Side-chain replacements in an antibody Fv against a Vibrionaceae phosphopantetheine-binding protein

The starting design is an antibody Fv whose heavy chain (HC) and light chain (LC) both sit against helices and loops of the target, a phosphopantetheine-binding protein from Vibrionaceae. All structures and changes in binding described here are computed, not measured.

Target sequence: MDHEKMSSIIAEALAHIAPEVEITDIDLDEDLREECDLDSMDFLNLLASIKKSTGVSIPESDYAKVRSFSQLQDYLQQHSK

Starting design: VH: QVQLQESGPGLVKPSETLSLTCTVSGFSSGSGNGHWVRQAPGKGLEWLGVISSSGLTFYNTPFTSRLTISVDTSKNQFSLKLSSVTAADTAVYYCARSEPSSLAHWGQGTLVTVSS VL: EIVLTQSPDFQSVTPKEKVTITCRASQSVYKYLHWYQQKPDQSPKLLIKHATTLHSGIPSRFSGSGSGTDFTLTINSLEAEDAATYYCQQDQELPVTFGQGTKLEIK

Numbering is sequential along each chain, and residues without an HC or LC prefix belong to the target. HC N33 hydrogen-bonds to D39 and D42, HC S98 to D39 and HC S101 to R33, while HC P100 rests on D37. HC N33, HC V50, HC L56 and LC L94 gather around M41, and HC F58 covers L44.

LC Y32 lies against R33 and hydrogen-bonds to D31. LC D91 forms a salt bridge with R33 and hydrogen-bonds to S40, LC K31 pairs with E34, and LC Y30 leans on R67. Like charges meet where LC D91 approaches D39 and LC E93 approaches E60. Each step is compared with the baseline, the best design up to that point.

LC K31N leaves predicted binding essentially unchanged, and the starting design remains the baseline. The lysine's packing and salt bridge with E34 give way to a hydrogen bond, suggesting that a neutral polar partner serves this glutamate about as well.

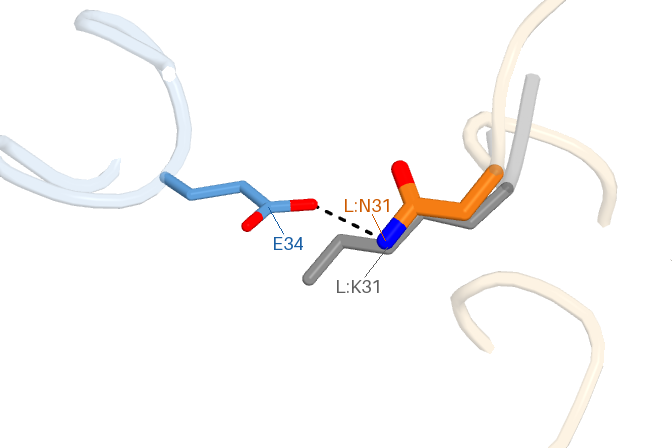
LC K31N beside E34, with the old side chain gray, the new one orange and target residues blue. Throughout, dashed lines are the polar contacts of just the one model drawn; the text goes by what most predictions agree on, which may be fewer bonds.

HC N33M + LC Y32R is far inferior by the score. The pair removes side chains that hydrogen-bond to D39, D42 and D31. The variant cannot be placed reliably on the target, so its contacts are unknown, and neither replacement can be blamed alone.

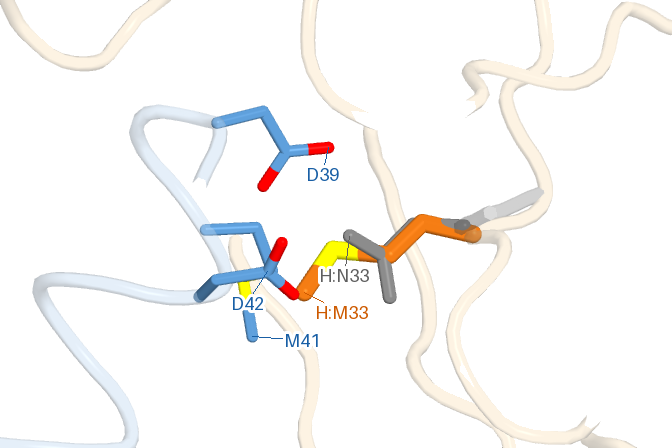
HC N33M near D39, M41 and D42, with the variant laid onto the earlier design's pose.

With LC Y32E, predicted binding is reduced. The tyrosine engages D31 and R33, whereas glutamate holds no stable contact, and LC K31 also loses its grip on E34. A carboxylate probably makes a poor substitute for the ring among these acidic residues.

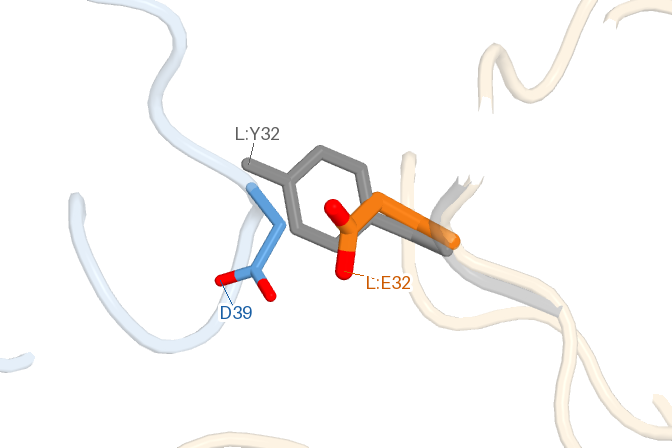
LC Y32E and D39, with the old binder laid onto the new pose.

HC F58W is about level with the baseline and is not kept. Phenylalanine rests on L44, while the larger indole only grazes M41 and L44, and LC L94 comes away from S40. The extra bulk appears tolerated but unproductive.

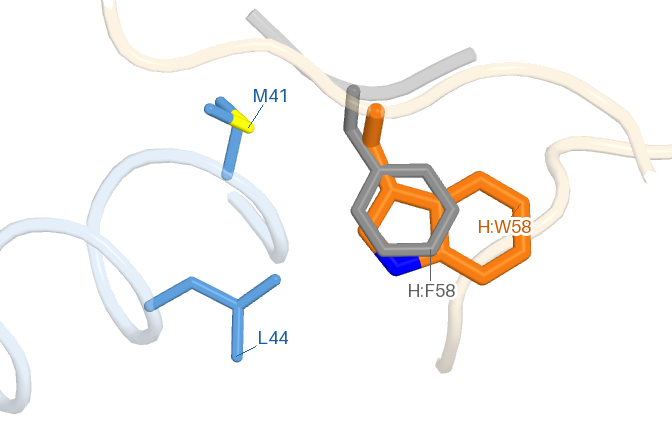
HC F58W beside M41 and L44.

LC Q92E improves predicted binding and enters the baseline. The backbone hydrogen bond to R33 persists, the new carboxylate forms a salt bridge with R67, and LC E93 gains packing against E60. Since glutamine and glutamate are similar in size, the charge pairing is the likely cause.

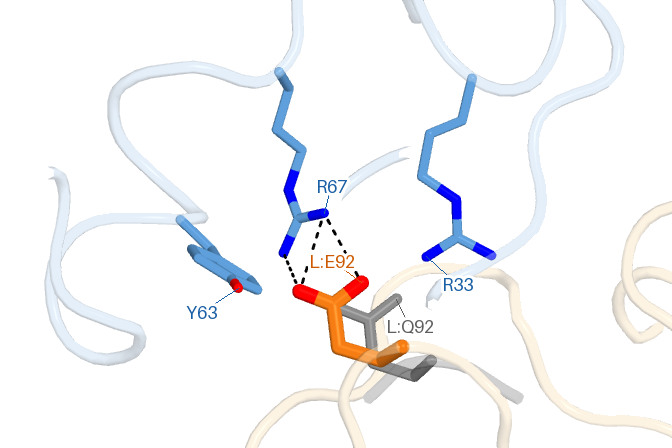
LC Q92E with R33, Y63 and R67.

After HC S101H, predicted binding is greatly reduced. In this baseline the serine only brushes R33 and D39, while histidine hydrogen-bonds to D37 and presses against D37, L38 and D39. Despite further new contacts elsewhere, LC Y32 loses D31 and R33, and LC D91 loses its packing on S40. The larger side chain seems to gain its contacts at the expense of more valuable ones.

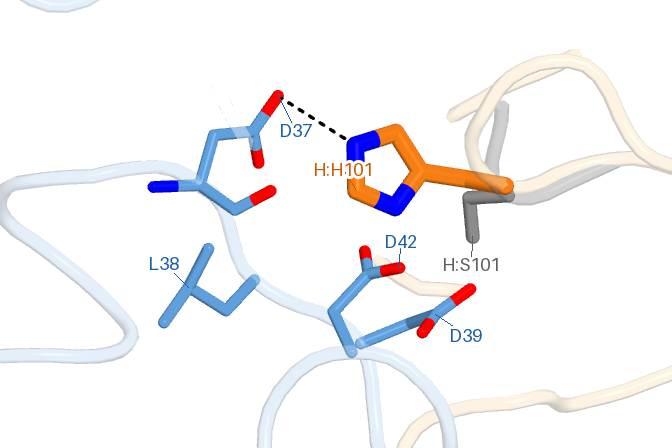
HC S101H with D37, L38, D39 and D42, the old binder laid onto the new pose.

LC Y32W + LC D91Y is far inferior by the score. Tryptophan lies against R33 and E34 but lacks the hydrogen bond to D31. The new tyrosine touches D39 and S40 and keeps the backbone bond to R33, but gives up the R33 salt bridge and the hydrogen bonds to S40. HC F58 also leaves L44. Aromatic packing apparently cannot replace this polar network, though the two effects are not separated.

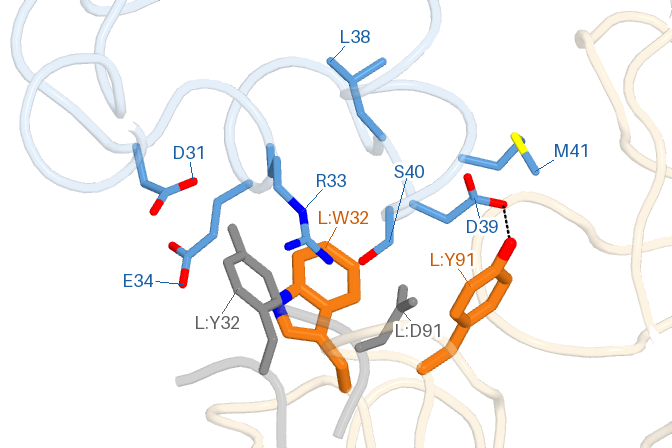
LC Y32W + LC D91Y among D31, R33, E34, L38, D39, S40 and M41.

LC Y30G + LC E93F reduces predicted binding. Glycine abandons the tyrosine's packing on D31 and R67. Phenylalanine removes the like charge near E60, but also loses contact with E60 and Y63 and merely skims S40. Lost packing at either position could outweigh the electrostatic relief.

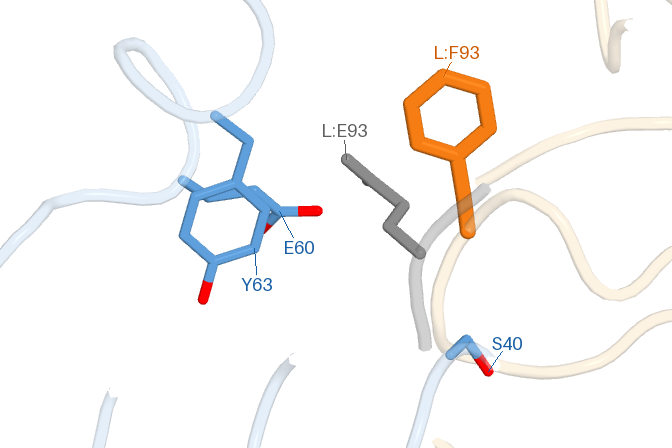
LC E93F with S40, E60 and Y63.

HC L56N is superior by the score and joins LC Q92E in the baseline. Both side chains rest against N45, and the only other difference is that HC N33 no longer lies against M41. An amide may suit the polar N45 better than leucine does, but the contacts do not explain the gain.

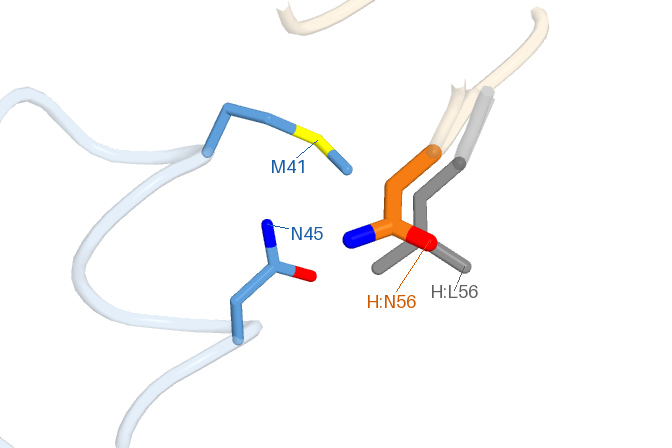
HC L56N beside M41 and N45.

With LC Y32Q, predicted binding is sharply reduced. Glutamine still touches R33 but makes no hydrogen bond to D31. Although some contacts form elsewhere, LC D91 loses its salt bridge with R33, and HC N56 and HC F58 part from N45 and L44. The tyrosine may therefore help position the wider interface.

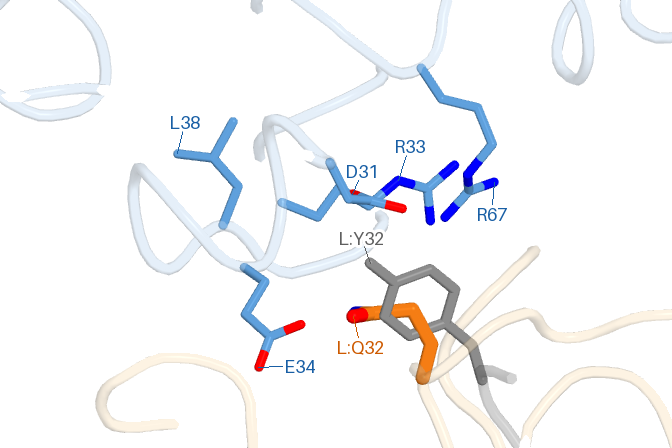
LC Y32Q among D31, R33, E34, L38 and R67.

LC E92Y proves far inferior by the score. The backbone bond to R33 survives and HC N56 gains a hydrogen bond to N45, but the R67 salt bridge disappears, as does the packing of LC E93 on E60. This again points to the value of an acid facing R67.

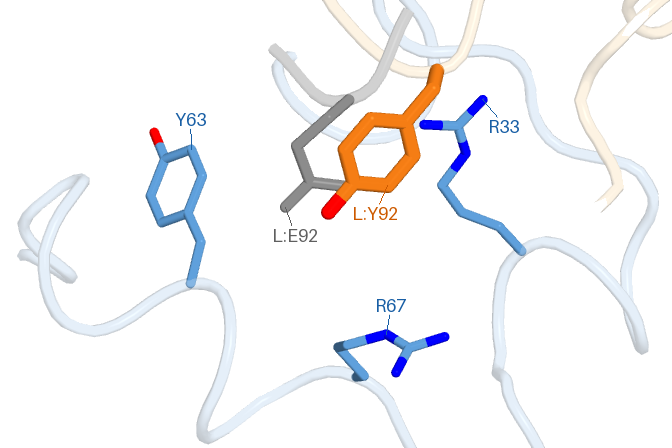
LC E92Y with R33, Y63 and R67.

HC S98I + LC Y32A greatly reduces predicted binding. Isoleucine touches D39 without the serine's hydrogen bond, and alanine keeps neither of the tyrosine's contacts. The Fv shifts, bringing LC K49 and LC H50 to D37 while breaking the salt bridge from LC D91 to R33 and losing HC packing on M41 and N45. Either replacement could contribute.

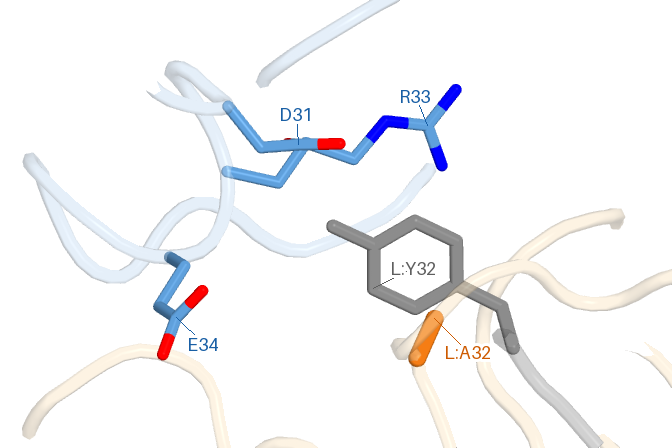
LC Y32A with D31, R33 and E34.

For HC P100G + LC E93I, predicted binding is improved, and both replacements pass into the baseline. Where proline rests on D37, glycine only brushes the loop from D37 to D39. Isoleucine keeps the packing on E60 and Y63 without placing an acid beside E60. LC E92 trades its backbone bond to R33 for a salt bridge, while LC K31 gains contact with D31 and LC H50 with E34. Charge removal and added loop flexibility are both plausible causes, and neither is tested alone.

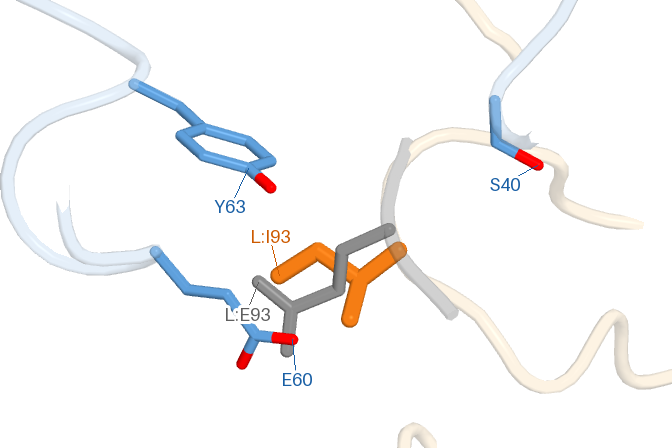
LC E93I with S40, E60 and Y63.

HC S31T makes no appreciable difference to predicted binding, so the baseline stands. Threonine settles against E20, which serine scarcely reaches, but this contact seems to add little.

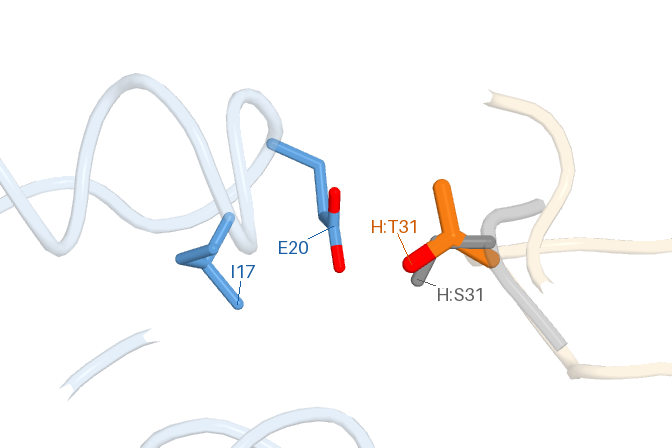
HC S31T beside I17 and E20.

LC Y30G + LC L94P is inferior by the score. Glycine loses the packing on R67, and proline keeps S40 but exchanges M41 for L44. HC F58 picks up M41, while HC S101 loses its hydrogen bond to R33. Both variants containing LC Y30G fare worse, which suggests a role for the ring without isolating it.

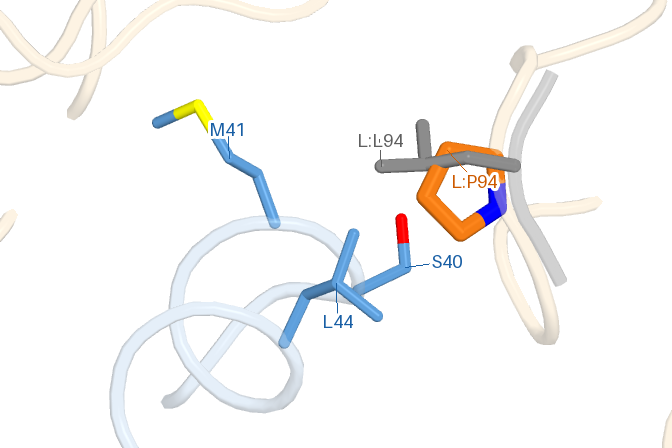
LC L94P with S40, M41 and L44.

The best design overall carries HC L56N + HC P100G + LC Q92E + LC E93I. It is far superior to the starting design by the score, and its interface is predicted with confidence.

Final design: VH: QVQLQESGPGLVKPSETLSLTCTVSGFSSGSGNGHWVRQAPGKGLEWLGVISSSGNTFYNTPFTSRLTISVDTSKNQFSLKLSSVTAADTAVYYCARSEGSSLAHWGQGTLVTVSS VL: EIVLTQSPDFQSVTPKEKVTITCRASQSVYKYLHWYQQKPDQSPKLLIKHATTLHSGIPSRFSGSGSGTDFTLTINSLEAEDAATYYCQQDEILPVTFGQGTKLEIK

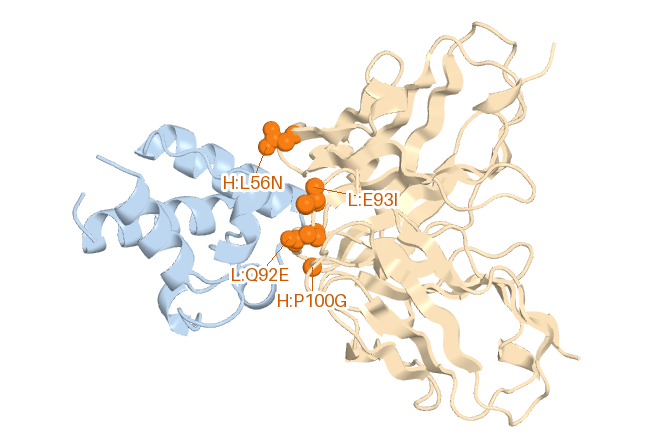
The whole final complex, with the target pale blue, the binder pale orange and side chains that differ from the start as orange spheres.

The predictions favor a binder that engages the target's R33 and R67 while hydrogen-bonding to the nearby acids. The clearest preferences are tyrosine at LC 32, against D31 and R33, and glutamate at LC 92, facing R67. Asparagine is preferred to leucine at HC 56, beside N45. Paired replacements give less direct support to LC D91, to the small hydrogen-bond donors HC N33 and HC S98 at D39, to packing by LC Y30 and LC L94, and to LC I93 combined with HC G100. HC V50 and HC F58 supply nonpolar cover for M41 and L44, and there is some latitude at LC 31, HC 31 and HC 58. The predictions argue against replacing LC Y32, enlarging HC S101 to histidine, or trading the salt-bridging acids at LC 91 and LC 92 for aromatic bulk.